The starting design was an antibody Fv that sat with loops from both chains against its target, a DUF4325 domain-containing protein from Alphaproteobacteria.

Target sequence: MTEAIRISIAEDFSAYPIGRDETDSVESNGKKFRVEFLAPALEQAKADGTQVIVSFEGVESFGSSFLEEAFGGLVRKEGWKSSDLKKFMKIDYDWPGYARFERRLWKHVESAKPDN

Starting design: VH: DVQLQESGPSLVKPSQTLSLTCSVTGDSVSSGSWSWIRKFPGNRLEYMGYVTYSGVTFYNPSLKSRISITRDTSKNQYYLDLNSVTTEDTATYYCANRSLDYWGQGTLVTVSA VL: DIVLTQSPATLSVTPGNSVSLSCRASQSVDDLLHWYQQKSHESPRLLIKYASERESGIPSRFRGRGRGTRFRLSINSVETEDFGMYFCQQDETMIATFGGGTKLEIK

This is the structural model for those sequences.
């Protein structure tokens, strides 16, 4: 039985994820999170037949550009289909207020199109 | 199936510290976020604060320097300390998870001389 | 602080009739508004989350609606087990707030 791969944005990356790429924020941007954490974990989860669980808990604020670049970028840059992301990625949190950010995340994923 | 149970004194004197324990079964304290809520006479509910799975705390500003929420993950418990109580702190105290879908049975604490 | 104002304070109803309870927020809470039932000597029980989503095990006669600042909880064909207190609660802020409650009692 292969366990899910867990990522805590607040603990593993930043409690204040902001910006699209390094021109916005050197350490906390969406491109960095996608490339260094999210995409590798998703490829491994697909290979293992398991899931990536991304925890929002502890994040104090999300920038809209962060969510689009990190998660919409999975479709635009990393070749994922939104239907497959629903299967292999789960968003986790305890404070119900994070629901607004999860909804925005999935809206970005569903609206995103592959870059040429 | 998560269960929560409050324990502690039912009577506290003014100016003392009210200390309560919540024992959690069916889940790990270290994997969830946990709240304290109180209900005053007259049915008014007040959310007191919570502690996240990583130990970060958020407190109601109305209680600011008087409240402390802590945990002991080895005992699977978390705690409320409310300093400098007055008779206005008389209430039924509940522990609950942060989503507020699992609650303890509540414990009445009376603050009286 | 976000203030939640519930009305009416008391609602008397004959079993079998339908009722509607109101919760008004002092500022928008989007759909981050939840409803609880509390019977005498019991802990609060979550009924509706995110304004309209029934919690598992909650009868379909309970229905929530609303967004922004105005919310309602409807109970179609009230049963004797439904009498008690009803509270709304918001999660727009990390520190939640509760409404003052509506007491549903037998007429």
């Amino acid at each position: 039985m292969t366990e899910a791969i867990r990522i805590s944005i607040a603990e593993d990356f930043s409690a204040y994820p902001i910006g699209r790429d390094e021109t916005d924020s050197v350490e906390s941007n969406g491109k960095k999170f996608r490339v260094e954490f999210l995409a590798p974990a998703l490829e491994q989860a697909k290979a293992d037949g398991t899931q990536v669980i991304v925890s929002f808990e502890g994040v104090e604020s999300f920038g809209s550009s962060f969510l689009e670049e990190a998660f919409g970028g999975l479709v635009r840059k990393e070749g994922w289909k939104s239907s497959d992301l629903k299967k292999f990625m789960k968003i986790d949190y305890d404070w119900p207020g994070y629901a607004r950010f999860e909804r925005r995340l999935w809206k970005h994923v569903e609206s995103a199109k592959p870059d040429n | 199936d998560v269960q929560l149970q409050e324990s502690g004194p039912s009577l506290v004197k003014p100016s003392q510290t009210l200390s309560l324990t919540c024992s959690v079964t069916g889940d790990s304290v270290s994997s969830g976020s946990w709240s304290w809520i109180r209900k005053f006479p007259g049915n008014r509910l007040e959310y007191m604060g919570y502690v996240t799975y990583s130990g970060v705390t958020f407190y109601n500003p109305s209680l600011k320097s008087r409240i402390s929420i802590t945990r002991d993950t080895s005992k699977n418990q978390y705690y409320l300390d409310l300093n400098s109580v007055t008779t206005e702190d008389t209430a039924t105290y509940y522990c609950a998870n942060r989503s507020l879908d699992y609650w303890g049975q509540g414990t009445l604490v009376t603050v009286s001389a | 602080d976000i203030v939640l104002t519930q009305s009416p304070a008391t609602l008397s109803v004959t079993p079998g009739n339908s009722v509607s309870l109101s919760c008004r927020a002092s500022q928008s809470v989007d759909d981050l508004l939840h409803w609880y039932q509390q019977k005498s000597h019991e802990s609060p029980r979550l009924l509706i989350k995110y304004a309209s989503e029934r919690e598992s095990g909650i009868p379909s006669r309970f229905r929530g609606r609303g967004r922004g600042t105005r919310f309602r909880l409807s109970i179609n064909s009230v049963e004797t087990e439904d009498f008690g207190m009803y509270f709304c609660q918001q999660d727009e802020t990390m520190i939640a707030t509760f409404g003052g409650g509506t007491k549903l009692e037998i007429k």

All structures and binding outcomes were computed, not measured. Residues are numbered sequentially along each chain, with the binder's marked heavy or light.

Heavy Ser33 hydrogen-bonded to target Asp94, heavy Arg98 lay against target Asp94 and Trp95, and heavy Tyr53 met target Ser8, Glu11 and Glu57. The light chain covered target Trp95 and the helix beginning at Pro96, where light Glu92 and Asp31 formed salt bridges with target Arg100 and Arg103, respectively.

With light tyrosine 50 to glycine introduced, predicted affinity fell sharply from that of the starting design. The tyrosine had hydrogen-bonded to the backbone of target Pro96 and rested against Pro96 and Ala99, whereas glycine made no stable contact. Uncovering the start of the helix probably outweighed the contacts gained elsewhere.

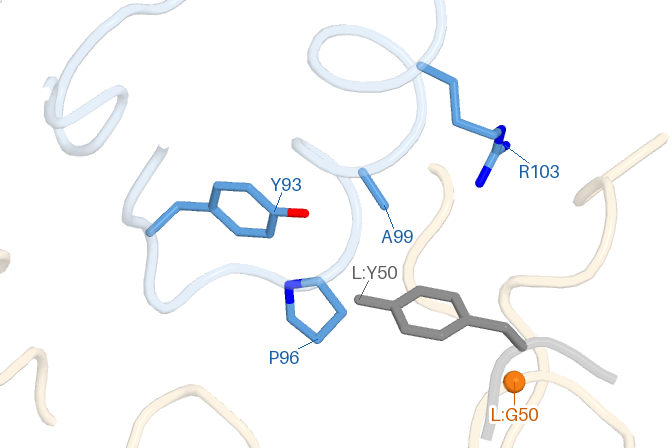
Light tyrosine 50 (gray) to glycine (orange), with target Tyr93, Pro96, Ala99 and Arg103 in blue. Only one of the repeated predictions is pictured each time, with dashes for its possible hydrogen bonds; the text goes by what most predictions agree on, which may be fewer bonds.

The next candidate changed heavy serine 31 to proline, and predicted affinity held steady. Neither residue engaged the target consistently, and the loop apparently tolerated the more rigid proline. The starting design remained the working design.

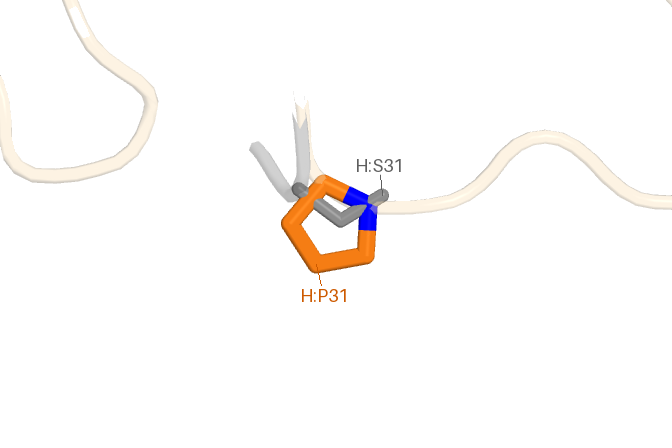
Heavy serine 31 to proline, with no target residue near enough to be drawn.

Light methionine 94 to phenylalanine, placed in the working design, appeared favorable to modelled binding and was carried forward. Methionine had leaned on target Trp95, while phenylalanine reached both Trp95 and Glu60. A broad, rigid ring may fit beside the tryptophan better than a flexible chain.

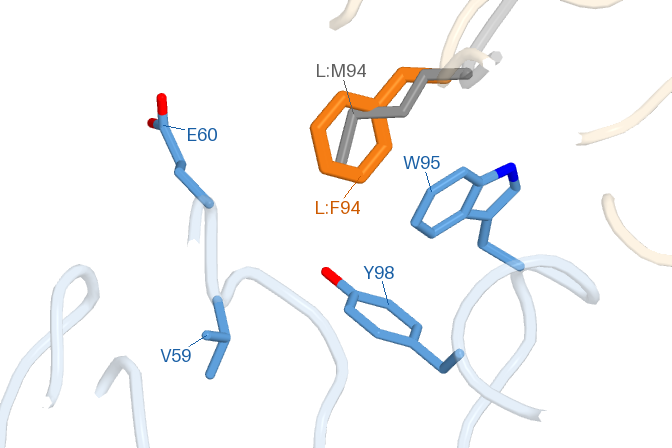
Light methionine 94 to phenylalanine, with target Val59, Glu60, Trp95 and Tyr98.

For predicted binding, heavy serine 99 to aspartate was highly detrimental. The serine had hydrogen-bonded to the backbone of target Asp94, and the candidate could not be placed reliably on the target. Repulsion between the two aspartates was a plausible but unconfirmed cause.

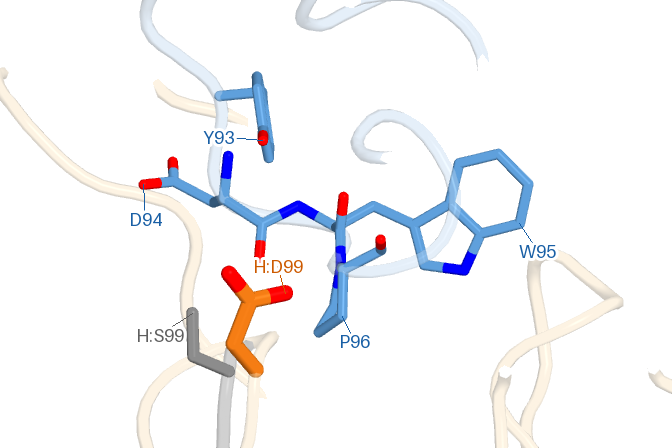
Heavy serine 99 to aspartate, laid onto the earlier pose, with target Tyr93, Asp94, Trp95 and Pro96.

Judged against the working design, heavy valine 56 to threonine gave a modelled hold that was neither firmer nor looser. Neither of these similarly sized residues made a lasting target contact. Light Phe94 gained a contact with target Tyr98, but the substitution was not kept.

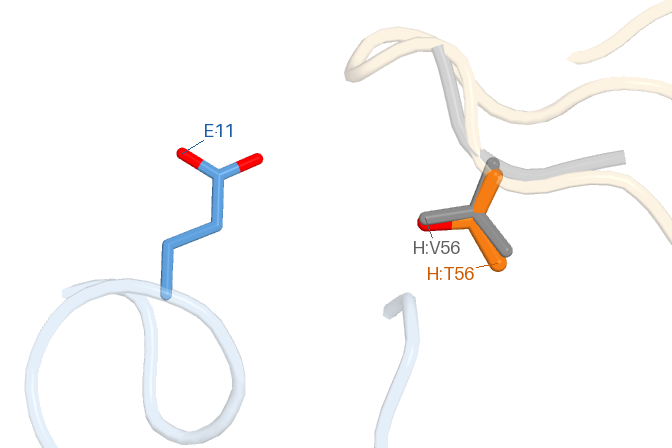
Heavy valine 56 to threonine, with target Glu11.

With heavy glycine 32 to arginine introduced, predicted affinity rose, and this candidate became the working design. Glycine had only grazed target Asp94, whereas arginine lay against it and formed salt bridges with both Asp92 and Asp94. Heavy Ser33 also gained a hydrogen bond to target Glu57, while heavy Tyr53 lost one to target Ser55. The benefit probably came from a long, positive side chain reaching the paired acids.

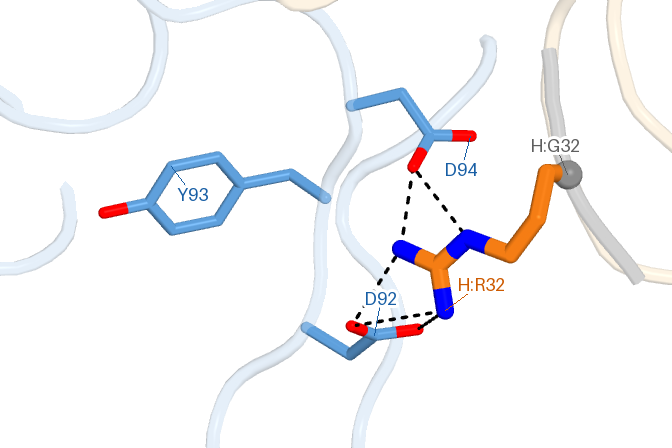
Heavy glycine 32 to arginine, with target Asp92, Tyr93 and Asp94.

The binder was next modified through heavy arginine 98 to leucine, and its computed affinity fell steeply. Leucine still touched target Asp94 and Trp95, but heavy Ser33, Tyr53 and Ser99 lost hydrogen bonds to target Glu57, Ser8 and Asp94, respectively. Nonpolar contact alone seemed unable to replace arginine in these acidic surroundings.

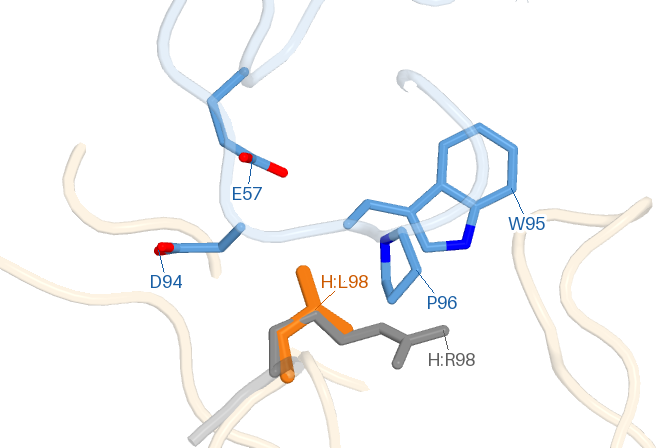
Heavy arginine 98 to leucine, with target Glu57, Asp94, Trp95 and Pro96.

Placed in the working design, heavy arginine 98 to tryptophan appeared very unfavorable to predicted binding. The binder adopted a different pose, with the new ring against target Pro96 and Gly97 instead of Asp94 and Trp95. The bulky, uncharged ring may have been a poor match for the original site.

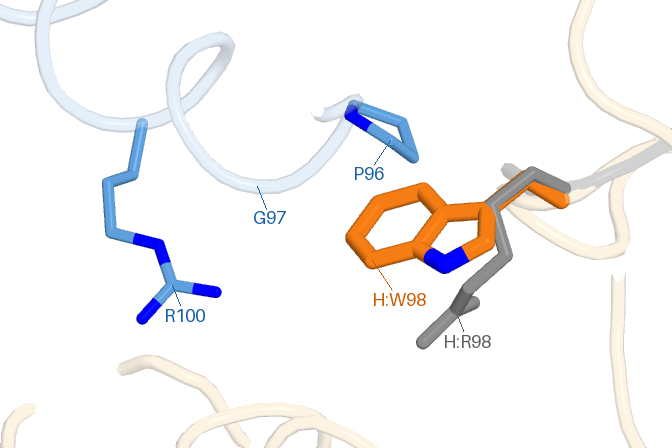
Heavy arginine 98 to tryptophan, with the old binder laid onto the new pose beside target Pro96, Gly97 and Arg100.

As far as modelled binding went, light histidine 34 to leucine was strongly detrimental. Histidine had only brushed target Pro96, and leucine made no persistent contact, while heavy Tyr53 regained its hydrogen bond to target Ser55. These small changes did not explain so large a loss.

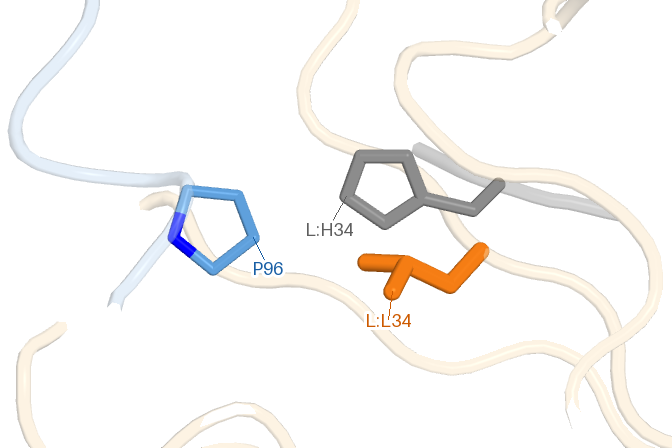
Light histidine 34 to leucine, with target Pro96.

Compared with the working design, the heavy arginine 98 to methionine candidate had a much looser predicted hold. Methionine preserved the contacts with target Asp94 and Trp95, but heavy Ser33 and Ser99 lost the same hydrogen bonds as with leucine, and new contacts elsewhere did not compensate. Because methionine is also long and flexible, the result suggested a role for arginine's charged tip.

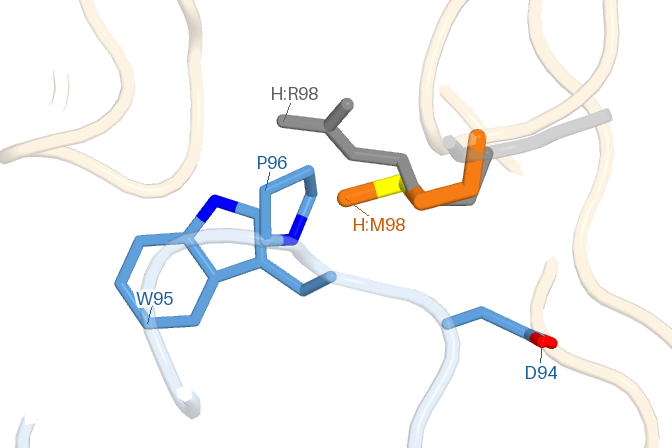
Heavy arginine 98 to methionine, with target Asp94, Trp95 and Pro96.

Once light aspartate 91 to threonine was introduced, predicted affinity dropped greatly. Aspartate had rested on target Pro96, whereas threonine rested on Trp95. Across the interface, heavy Arg32 lost its salt bridge to target Asp92 and heavy Ser33 its hydrogen bond to target Glu57, so the branched side chain may have shifted the seating of both chains.

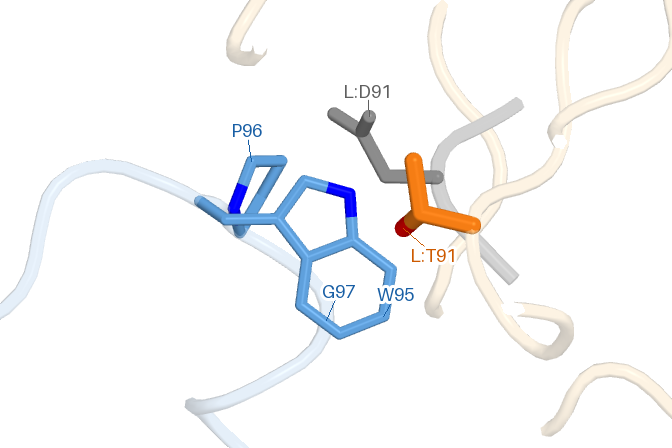
Light aspartate 91 to threonine, with target Trp95, Pro96 and Gly97.

Another candidate changed heavy tyrosine 50 to arginine, and computed affinity fell sharply. The tyrosine had made only glancing contact with target Glu57 and Trp95, yet no reliable binding arrangement emerged for the arginine version. The contacts left the cause open, although the ring may have supported neighboring binder loops.

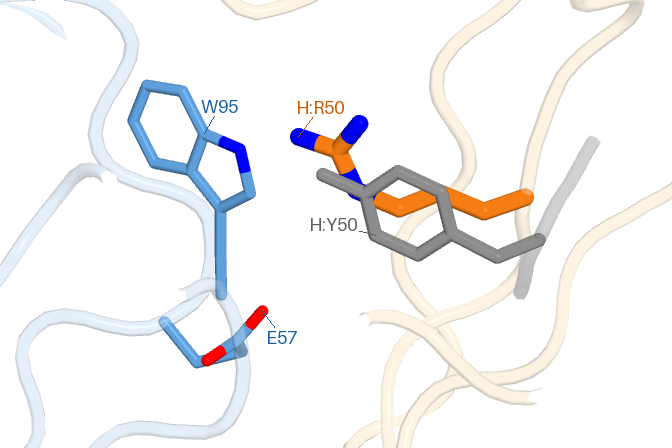
Heavy tyrosine 50 to arginine, with target Glu57 and Trp95.

In the working design, heavy phenylalanine 58 to lysine appeared favorable to predicted binding and was retained. Phenylalanine had lacked a stable target contact, whereas lysine formed a salt bridge with target Glu60, the likeliest source of the gain. Light Leu32 and heavy Ser99 also settled against target Arg100 and Pro96, respectively, and light Asp91 hydrogen-bonded to target Trp95, while heavy Ser99 and light Thr93 gave up hydrogen bonds.

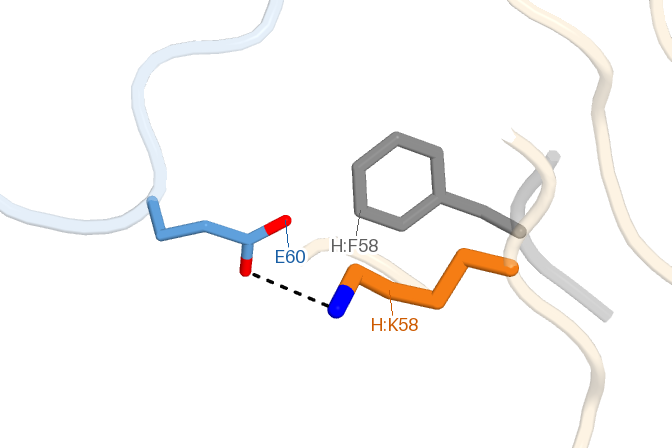
Heavy phenylalanine 58 to lysine, with target Glu60.

In terms of predicted binding, heavy arginine 98 to isoleucine was detrimental. Isoleucine stayed against target Asp94 and Trp95, but heavy Arg32 lost its salt bridges to target Asp92 and Asp94. As with leucine and methionine, a neutral replacement seemed to preserve local contact while unsettling nearby polar interactions.

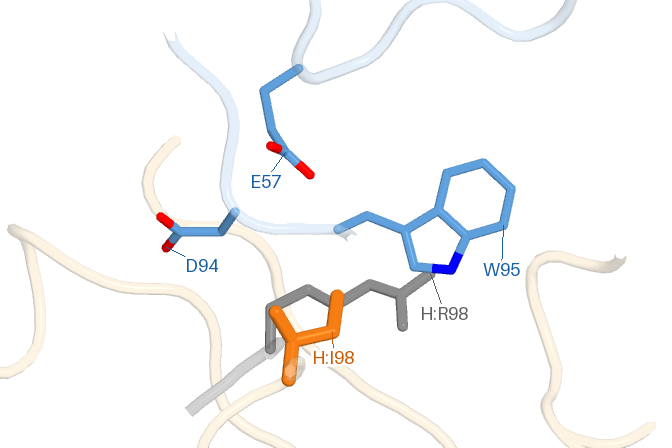
Heavy arginine 98 to isoleucine, with target Glu57, Asp94 and Trp95.

Relative to the working design, heavy serine 33 to asparagine left the modelled hold far looser. Asparagine kept the hydrogen bond to target Glu57 and the one from its own backbone to target Asp94, but lost serine's side-chain bond to Asp94. Neighboring heavy Arg32 also lost its salt bridge to target Asp92, suggesting that the larger amide crowded this network.

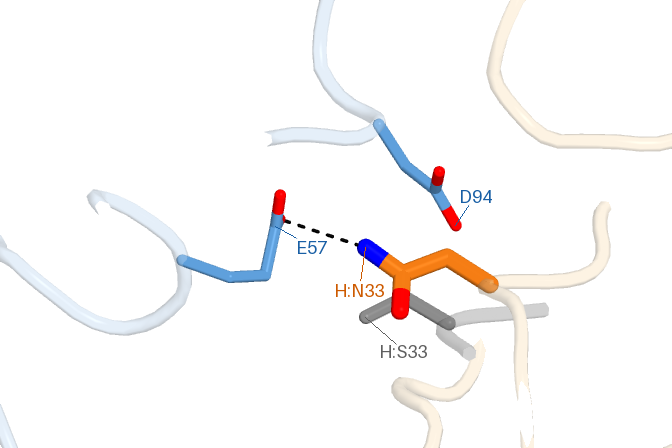
Heavy serine 33 to asparagine, with target Glu57 and Asp94.

With heavy arginine 32 to leucine in place, predicted affinity fell. Leucine scarcely reached target Asp94, the salt bridges to Asp92 and Asp94 disappeared, and heavy Ser33 lost its bond to target Glu57. Since both glycine and leucine fared worse than arginine, charge and reach probably mattered more than bulk alone.

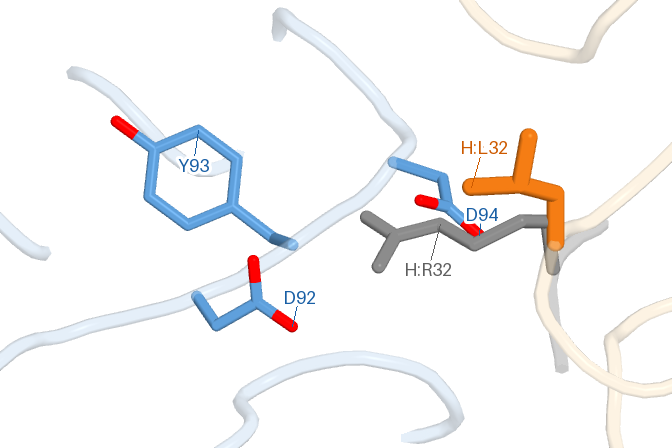
Heavy arginine 32 to leucine, with target Asp92, Tyr93 and Asp94.

When the binder was modified through light threonine 93 to leucine, its computed affinity held steady. Both side chains merely skimmed target Trp95, which may explain why exchanging a polar group for a nonpolar one mattered little. Threonine stayed in the working design.

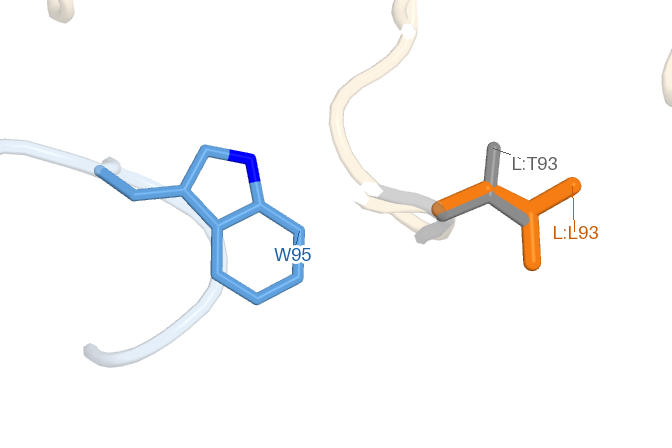
Light threonine 93 to leucine, with target Trp95.

Heavy tyrosine 53 to tryptophan, placed in the working design, seemed inconsequential for predicted binding and was not adopted. Tryptophan kept the contacts with target Glu11 and Glu57 and lay against Ser8 instead of hydrogen-bonding to it. Either ring apparently covered this surface adequately, and gains and losses elsewhere may have balanced.

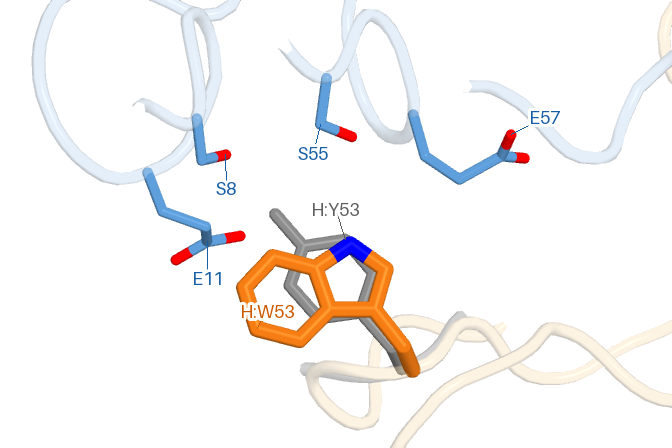
Heavy tyrosine 53 to tryptophan, with target Ser8, Glu11, Ser55 and Glu57.

The best design overall combined light methionine 94 to phenylalanine, heavy glycine 32 to arginine and heavy phenylalanine 58 to lysine. Its interface was modelled with confidence, and its predicted binding was far better than at the start.

Final design: VH: DVQLQESGPSLVKPSQTLSLTCSVTGDSVSSRSWSWIRKFPGNRLEYMGYVTYSGVTKYNPSLKSRISITRDTSKNQYYLDLNSVTTEDTATYYCANRSLDYWGQGTLVTVSA VL: DIVLTQSPATLSVTPGNSVSLSCRASQSVDDLLHWYQQKSHESPRLLIKYASERESGIPSRFRGRGRGTRFRLSINSVETEDFGMYFCQQDETFIATFGGGTKLEIK

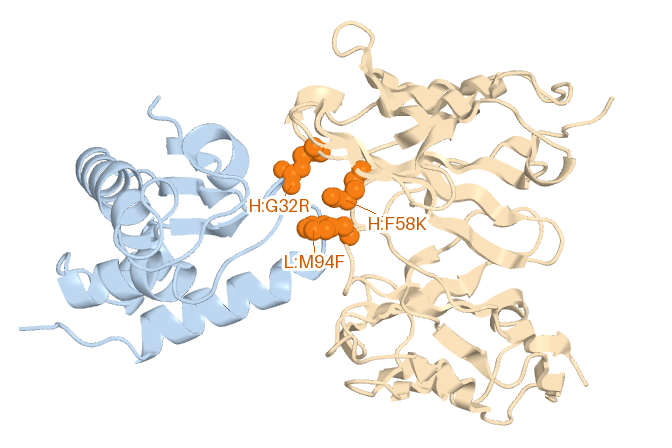
The final complex, with the target in pale blue, the binder in pale orange and side chains that differ from the start as orange spheres.

The predictions favored a binder that met this target's acidic loops with well-placed positive charge: arginine at heavy 32 for target Asp92 and Asp94, and lysine at heavy 58 for target Glu60. Arginine was also preferred at heavy 98, against target Asp94 and Trp95, although it formed no salt bridge. Small serines suited heavy 33 and 99. Aromatic rings were favored at light 94, against target Glu60, Trp95 and Tyr98, and at light 50, where tyrosine covered target Pro96 and Ala99. Heavy 53 accepted tyrosine or tryptophan. Acidic light Asp31 and Glu92 paired with the arginines of the target helix, though neither was varied.

The predictions disfavored hydrophobic replacements for heavy Arg32 or Arg98, aspartate at heavy 99, asparagine at heavy 33 and removal of the light Tyr50 ring. They also favored keeping light Asp91, light His34 and heavy Tyr50, even though the latter two had little direct contact with the target.